Shaping a minibinder for a bacterial hydrogenase maturation protease

A lone aspartate sits in a largely helical patch on the target, a bacterial hydrogenase maturation protease, among leucines, methionines and a scattering of polar and charged side chains. Facing this patch is a minibinder of 66 residues. Every structure here is computed, and every verdict on binding comes from a prediction about the interface rather than a measurement.

Target sequence: MKTLLLGMGNPILCDDAVGVRLASTIGEALQACDDVDVVAECSVGGLNLLDVIAGYDRLIVFDSIKTPGGVPATWYRFDSTSLRETMNLNNVHDINFATALELGRRMGIKLPAEADIHIFAVEVSDNLTFSTALSPALEEAFSEYAAEIQAEVEGLLGQPPREPYDASLAPPRNALAAEASGKRGSQPTT

Starting binder: GLRRVRRAFARIIDGADPRARFALDWLFDNPERFPDLRQLMEQFYELVKGLLTEEQQRQVRAVMAQ

Structure prediction before any mutation:
Amino acid sequence: MKTLLLGMGNPILCDDAVGVRLASTIGEALQACDDVDVVAECSVGGLNLLDVIAGYDRLIVFDSIKTPGGVPATWYRFDSTSLRETMNLNNVHDINFATALELGRRMGIKLPAEADIHIFAVEVSDNLTFSTALSPALEEAFSEYAAEIQAEVEGLLGQPPREPYDASLAPPRNALAAEASGKRGSQPTT
Amino acid sequence: GLRRVRRAFARIIDGADPRARFALDWLFDNPERFPDLRQLMEQFYELVKGLLTEEQQRQVRAVMAQ
């Protein structure tokens, strides 16, 4: 099974770069895995993106998200349907990714099945300032949410999760994300 | 409106990568997915610009600026 780790975002727009940072960091941690490829900063968009994704059995996307009342540095896990619904919040860039996938399937391009596309999105505080650094809230928490997301990625790859803390039914790091993630538990409409 | 823009884009991308025409047809057959014609044109351009020559890109942007 061949997996692609893909970072989404603009590396010079502060928190918009969190997906790029996650893909780079987690990709480095997984560099010994022969069946995992990393595109930490995707330099192509639109239909050219299909050339990057075609031929993989699994796609794991790291991205940013901004939701009403969202708590910066919390994170969510979505399927590809949820990503499309999130992108329909009037962000032309996000609509572009979901539309490219749909067009690729209609063109008969072999792409990962919808159930094998996993999106990890981190709630941002500042994605408008030109900066190569994340905002303080996201920088301060980075090692923690990156480790939590990496554990989820390793689980998807069939690797045993690390025991990073007392494993007695430890929830995701973000108890507030469990409340916020009610959005993903309620399944966005398609 | 919509028909005029579609014809203009179709002419510009004639002979380009077939995926550009596929995208044009699908987007303009499903305009209700977008808030307005401006957004539809922007989505089209962003989807296909990497498949177009620099001259074709300029021509698409010129239509969009109208």
């Amino acid at each position: 099974m061949k997996t692609l780790l893909l970072g989404m975002g603009n590396p010079i727009l502060c928190d918009d770069a969190v997906g790029v940072r996650l893909a780079s960091t987690i990709g480095e941690a997984l560099q010994a895995c022969d069946d995992v490829d990393v595109v930490a900063e995707c330099s192509v968009g639109g239909l050219n993106l299909l050339d990057v994704i075609a031929g993989y059995d699994r796609l794991i996307v790291f991205d940013s998200i901004k939701t009403p009342g969202g708590v910066p540095a919390t994170w969510y896990r979505f399927d590809s349907t949820s990503l499309r619904e999130t992108m329909n919040l009037n962000n032309v860039h996000d609509i572009n990714f979901a539309t490219a996938l749909e067009l690729g399937r209609r063109m008969g391009i072999k792409l990962p099945a919808e159930a094998d596309i996993h999106i990890f999105a981190v709630e941002v505080s500042d994605n408008l300032t030109f900066s190569t650094a994340l905002s303080p809230a996201l920088e301060e928490a980075f090692s923690e949410y990156a480790a939590e997301i990496q554990a989820e990625v390793e689980g998807l790859l069939g690797q045993p999760p690390r025991e990073p803390y007392d494993a007695s039914l430890a929830p995701p790091r973000n108890a507030l994300a469990a409340e916020a993630s009610g959005k993903r538990g309620s399944q966005p409409t398609t | 409106g919509l028909r005029r823009v579609r014809r203009a884009f179709a002419r510009i991308i004639d002979g380009a990568d077939p995926r550009a025409r596929f995208a044009l047809d699908w987007l303009f057959d499903n305009p209700e997915r977008f808030p307005d014609l401006r957004q539809l044109m922007e989505q089209f351009y962003e989807l296909v610009k990497g498949l177009l020559t620099e001259e074709q890109q300029r021509q698409v942007r010129a239509v969009m600026a109208q």

The binder meets the target through its second helix (Arg19, Phe22, Trp26), a loop (Arg33) and its third helix (Gln43, Leu47, Leu51). Each round makes one or two swaps in the current lead, the best design so far, and is judged against it. Both chains happen to have a Leu47.

What happens with R19Y, in the binder's second helix? It is predicted to diminish binding sharply. Arg19 forms a salt bridge with the target's Asp51 and rests against target Met107, whereas the tyrosine variant cannot be placed reliably. A neutral ring cannot replace that charge pairing, which may explain the loss. The starting design remains the current lead.

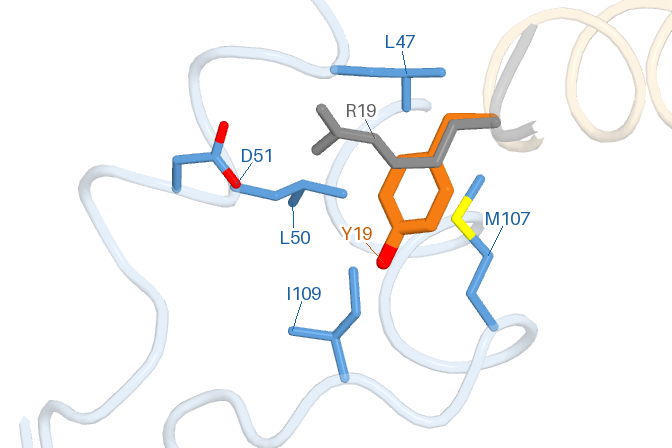
R19Y, laid onto the earlier design's pose near target Leu47, Asp51 and Met107, with the old side chain gray, the new one orange and the target's residues blue. Each close-up shows one of several predicted models, with close polar atoms joined by dashes; the text counts only contacts that most of the models share.

How do Q43V and E46N fare together in the third helix? The pair is computed to be favorable and is carried forward. Gln43 hydrogen-bonds to the target's Thr99 and Ile95 backbone, while Val43 only grazes that area. Glu46 hardly reaches the target, but Asn46 settles against target Asn96, and binder Gly50 gains a backbone hydrogen bond to target Asn48. Shorter side chains may let the helix sit more comfortably, though neither swap can be credited alone.

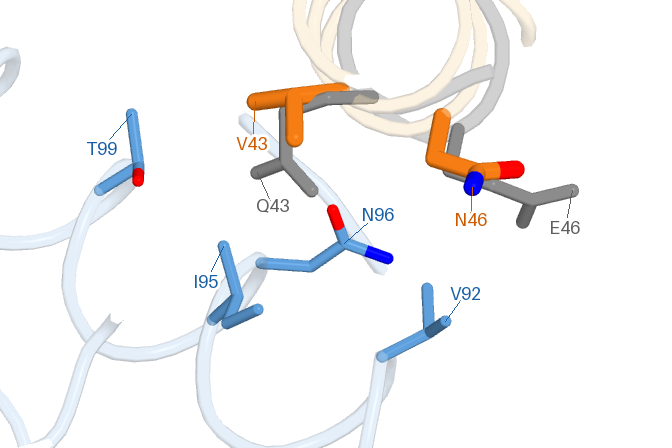
Q43V and E46N beside target Val92, Ile95, Asn96 and Thr99.

What does F34V do in the loop? This swap is predicted to diminish binding and is dropped. Neither side chain holds a steady contact with the target. Elsewhere, binder Trp26 gains contact with target Thr99, and binder Arg33 leaves the like-charged target Arg106, neither of which explains a loss. Perhaps the ring helps the loop keep its shape.

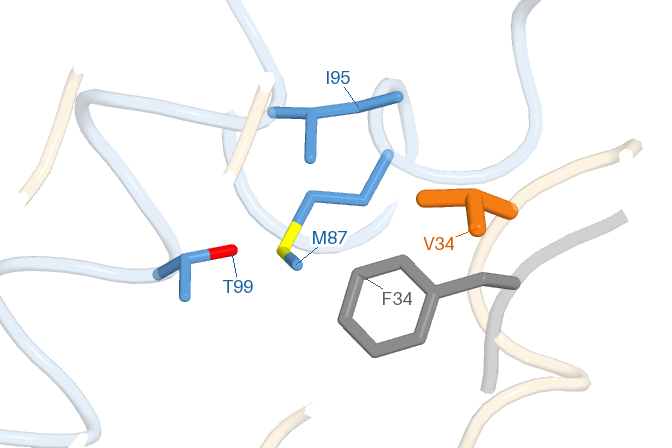
F34V with target Met87, Ile95 and Thr99.

And L51Q, farther along the third helix? Predicted binding is essentially unchanged, so the current lead stands. Gln51 lies against the target's Leu47, as the leucine does, and adds a hydrogen bond to target Asn48. Binder Gly50 loses its own bond to that asparagine, while binder Phe34 picks up target Ile95. The gains and losses appear to cancel.

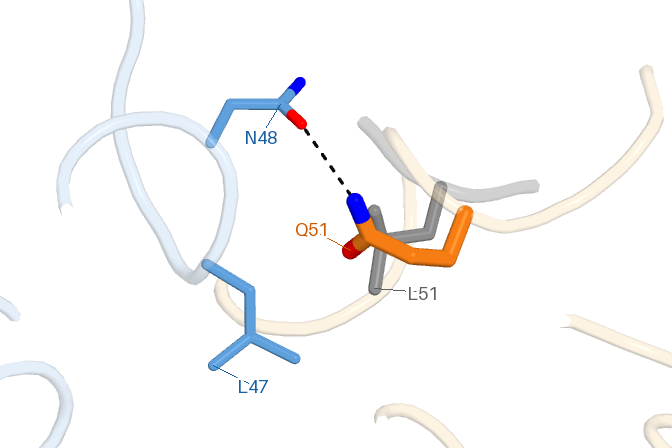
L51Q next to target Leu47 and Asn48.

What comes of R33Y in the loop? It is predicted to boost binding, and the current lead takes it on. Arg33 pairs with the target's Glu102 in the starting design, but by this round it sits near target Arg106, positive against positive. Tyr33 instead leans on target Leu83. The benefit plausibly comes from trading a repulsion for a hydrophobic contact.

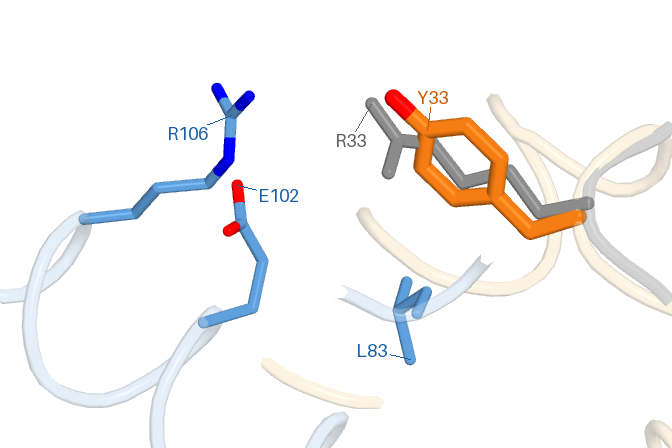
R33Y with target Leu83, Glu102 and Arg106.

How does W26Q play out in the second helix? The swap is computed to be strongly unfavorable and is discarded. Trp26 spreads across the target's Leu83, Glu102, Leu103 and Arg106. Gln26 keeps only Leu103 and a new hydrogen bond to Arg106. Binder Phe22, Val43 and Asn46 also lose contacts, suggesting that the broad indole ring steadies the interface well beyond its own footprint.

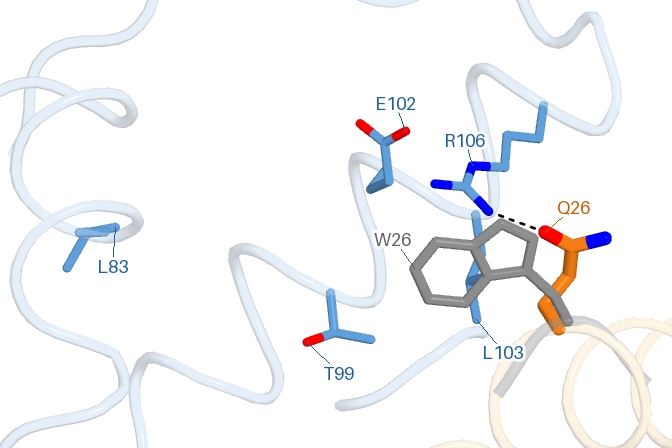
W26Q facing target Leu83, Thr99, Glu102, Leu103 and Arg106.

What about G50L in the third helix? A large drop in binding is predicted, and glycine stays. Leu50 presses its side chain against the target's Asn48, replacing the glycine's backbone hydrogen bond. That bond also disappears with L51Q at no net cost, so the likelier problem is added bulk where the chains come close.

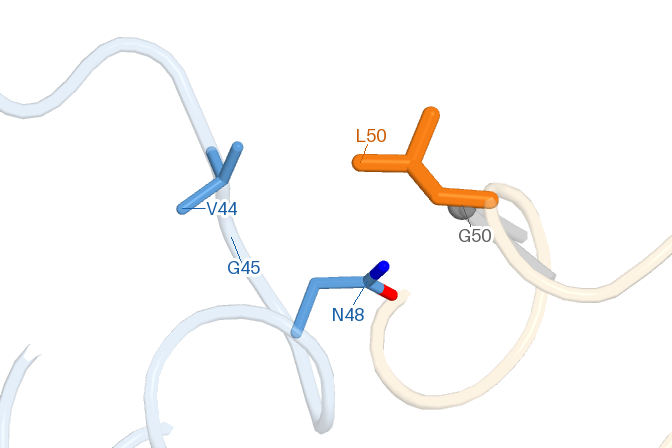
G50L near target Val44, Gly45 and Asn48.

Back in the second helix, what is the effect of R19N? It is predicted to diminish binding greatly and is set aside. Asn19 still touches the target's Met107, but the salt bridge to target Asp51 is gone. With both an aromatic and a small polar replacement faring badly, arginine's reach and positive charge look like the features that matter.

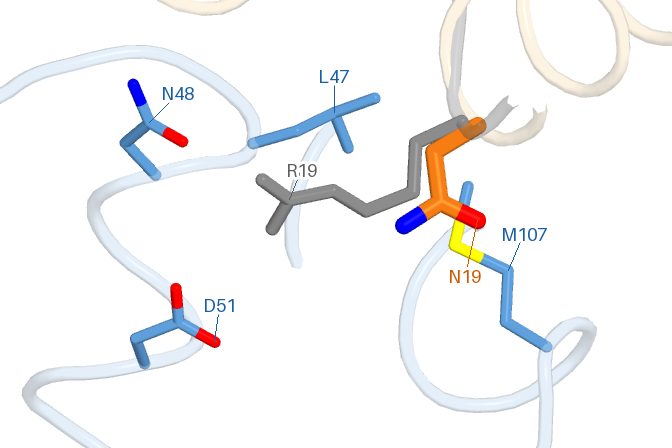
R19N with target Leu47, Asn48, Asp51 and Met107.

Where does Y33H take the loop? The result is computed to be unfavorable, so tyrosine is retained. His33 gives up the contact with the target's Leu83 and merely brushes target Met87 and Asn88. Its smaller, more polar ring is probably a poorer partner for leucine, which suggests that tyrosine does more than remove a charge.

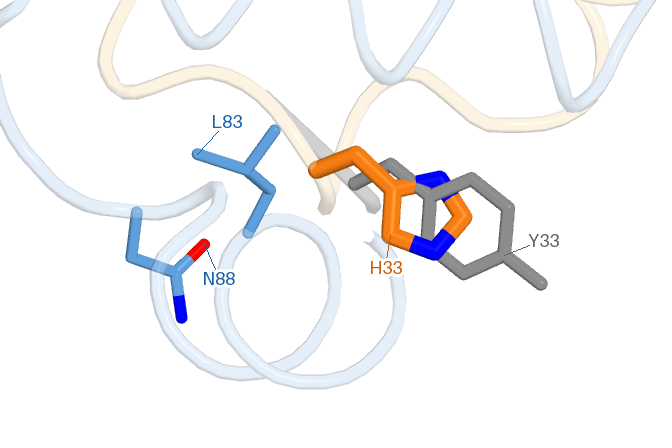
Y33H beside target Leu83 and Asn88.

What follows from L27I in the second helix plus V43K in the third? Together they are computed to be highly unfavorable, and neither is kept. Leu27 only skims the target's Thr99, and Ile27 has no lasting contact. Val43 rests on Thr99, whereas Lys43 lies against and hydrogen-bonds to both Thr99 and target Asn96. Binder Asn46 loses its hold on Asn96, and binder Arg19 gains a bond to the target's Leu47 backbone. The lysine may be displacing its neighbor, but this round cannot separate the swaps.

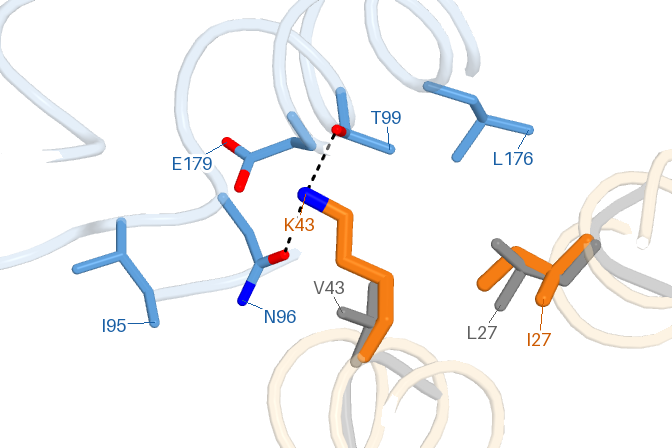
V43K and L27I, with the old binder laid onto the new pose, near target Ile95, Asn96, Thr99, Leu176 and Glu179.

How does the binder's third helix take L47H? This is predicted to diminish binding severely, leaving the current lead in place. Binder Leu47 nestles among the target's Gly46, Leu47, Thr99 and Ala100, and its backbone hydrogen-bonds to that of target Leu47. The histidine variant yields no trustworthy arrangement. A rigid ring may simply be the wrong shape for this tight spot.

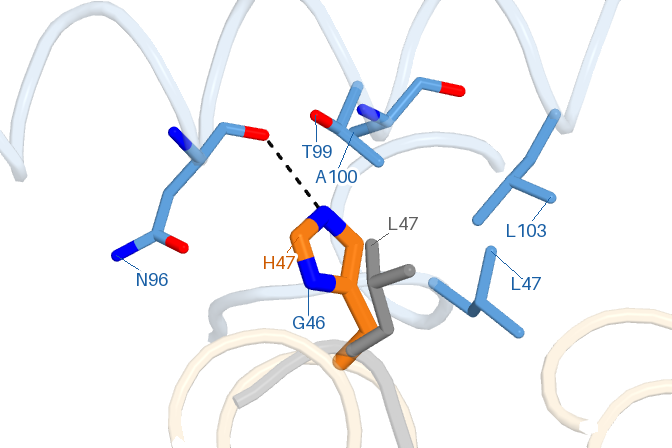
L47H among target Gly46, Leu47, Asn96, Thr99, Ala100 and Leu103.

What do F22L and L51I do as a pair, one in each contact helix? They are computed to be very unfavorable and go no further. Phe22 covers the target's Leu103, Arg106 and Met107, but Leu22 reaches only Met107. Ile51 also loosens the contact with target Leu47, just grazing it and target Asn48. Both positions lose packing, so either or both could be responsible.

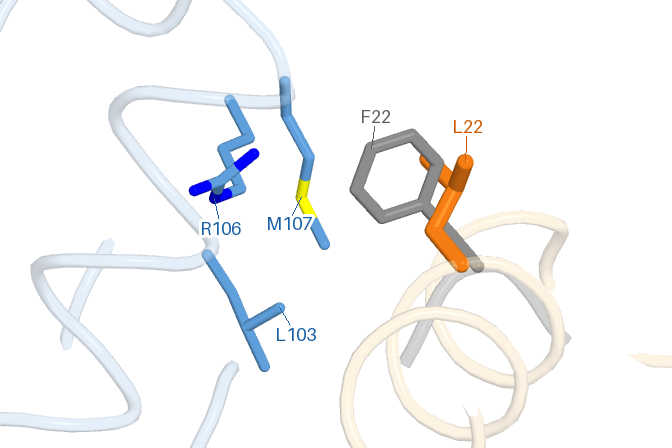
F22L with target Leu103, Arg106 and Met107.

And the combination of F22Y with G50R? Binding is predicted to diminish steeply, and both swaps are left behind. No dependable pose emerges to compare with Phe22's hydrophobic contacts or Gly50's bond to the target's Asn48. Arginine adds bulk where leucine has already fared poorly, so the tyrosine's extra hydroxyl cannot be judged from this pair.

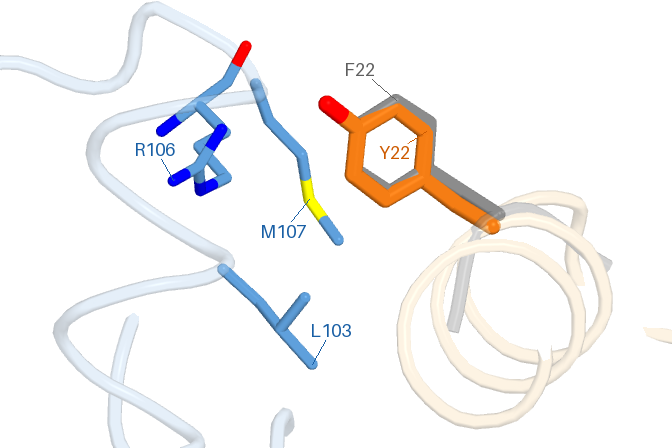
F22Y with target Leu103, Arg106 and Met107.

What if R19Y and W26Q are made together? The double swap is computed to be deeply unfavorable and is not adopted. It removes both the partner of the target's Asp51 and the ring spanning target Leu83 to Arg106, and the complex cannot be modelled with confidence. Each swap is costly alone, and there is no sign that one offsets the other.

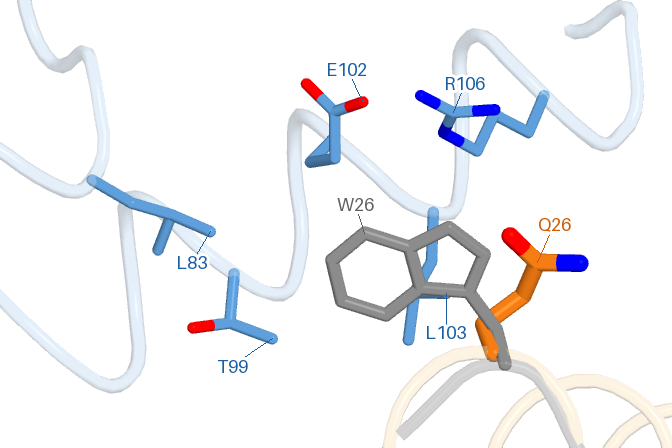
W26Q, with the variant laid onto the earlier design's pose, near target Leu83, Thr99, Glu102, Leu103 and Arg106.

What does L27I do by itself? It is computed to be about neutral, and the current lead keeps its leucine. Only a glancing touch on the target's Thr99 is lost. This points to V43K as the main source of the earlier pair's loss: despite its hydrogen bonds, a long, charged side chain seems ill suited to binder position 43.

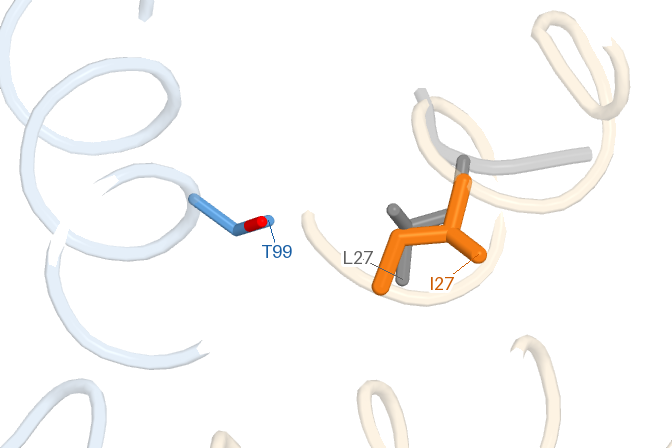
L27I near target Thr99.

How does L47N turn out in the third helix? It is predicted to boost binding and joins the current lead. Binder Asn47 keeps the backbone bond to the target's Leu47 and the contacts with target Gly46 and Ala100. It stops packing against target Leu47 and Thr99, but reaches target Leu103 and hydrogen-bonds to the Ala100 backbone. Binder Ala23 now meets Leu103 and binder Val43 meets target Ile95, while binder Gly50 loses its bond to target Asn48. Asparagine branches much like leucine, so it probably fits where histidine does not, while offering the target's backbone a polar partner.

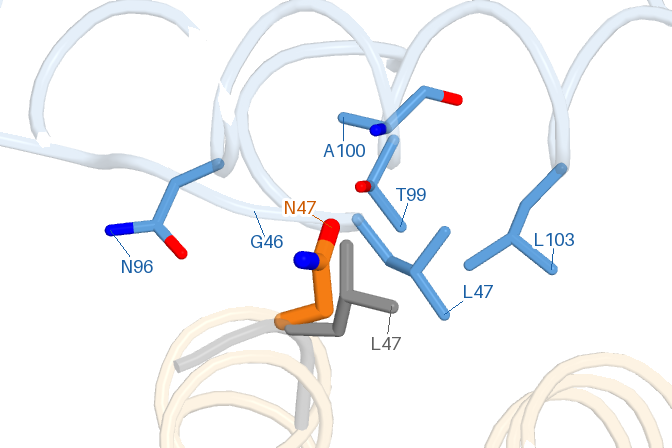
L47N among target Gly46, Leu47, Asn96, Thr99, Ala100 and Leu103.

What is the outcome of F34Y in the loop? Predicted binding stays about level, and phenylalanine is kept. In the current lead Phe34 rests on the target's Ile95, and Tyr34 does the same while adding a hydrogen bond to target Thr99. Binder Asn47 gains a bond to the target's Asn96 backbone, but binder Val43 loses touch with Ile95. Either ring seems to serve, with no net reward for the hydroxyl.

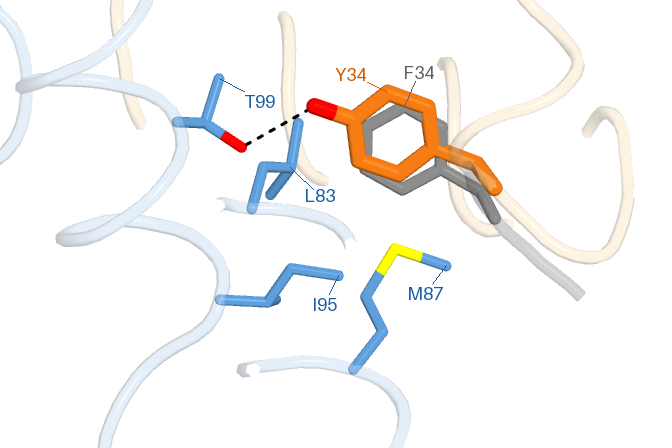
F34Y with target Leu83, Met87, Ile95 and Thr99.

What happens with F22D in the second helix? It is computed to be markedly unfavorable, so Phe22 stays. Asp22 loses the target's Leu103 and Arg106 and scarcely reaches target Met107. A short, charged side chain probably leaves this greasy surface uncovered, and no salt bridge with Arg106 appears in compensation.

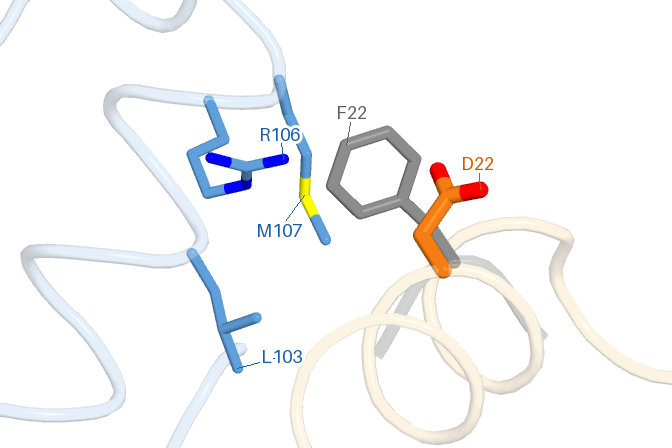
F22D facing target Leu103, Arg106 and Met107.

The best design overall carries R33Y, Q43V, E46N and L47N. It is predicted to bind far better than the starting design, and its interface is modelled with confidence.

Final binder: GLRRVRRAFARIIDGADPRARFALDWLFDNPEYFPDLRQLMEVFYNNVKGLLTEEQQRQVRAVMAQ

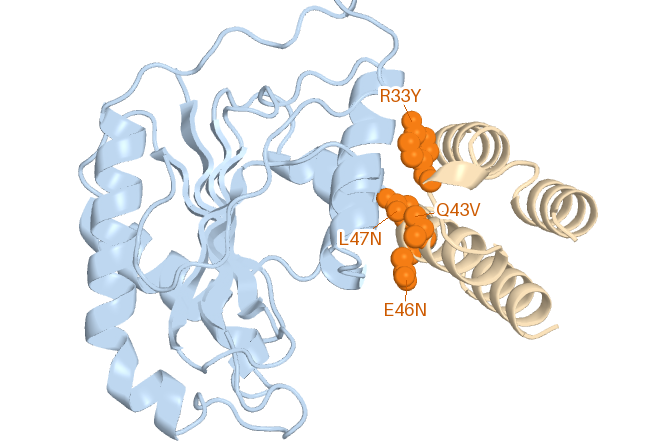
The whole final complex, with the target pale blue, the binder pale orange and the side chains that differ from the start as orange spheres.

So what does this target want from a binder? On the binder's second helix, the predictions favor an arginine at position 19 to pair with target Asp51, a phenylalanine at 22 to cover target Leu103, Arg106 and Met107, and a tryptophan at 26 to stretch from target Leu83 to Arg106. In the binder's loop they favor aromatic rings: tyrosine at 33 against target Leu83 and Arg84, and phenylalanine or tyrosine at 34 against target Ile95.

On the binder's third helix they favor compact side chains. Valine at 43 and asparagine at 46, supported as a pair, meet target Ile95, Asn96 and Thr99. Asparagine at 47 bonds to the target's backbone, and glycine at 50 leaves room near target Asn48. There is some latitude at binder position 27, where isoleucine matches leucine, and at 51, where glutamine does.

The predictions argue against removing the binder's charge at 19, shrinking its rings at 22, 26, 33 or 34, or placing a positive charge near target Arg106. They also disfavor histidine at binder position 47, bulk at 50 and, by inference, lysine at 43. An extra hydrogen bond is no guarantee of better predicted binding here, and seems to help only when the side chain also fits its space.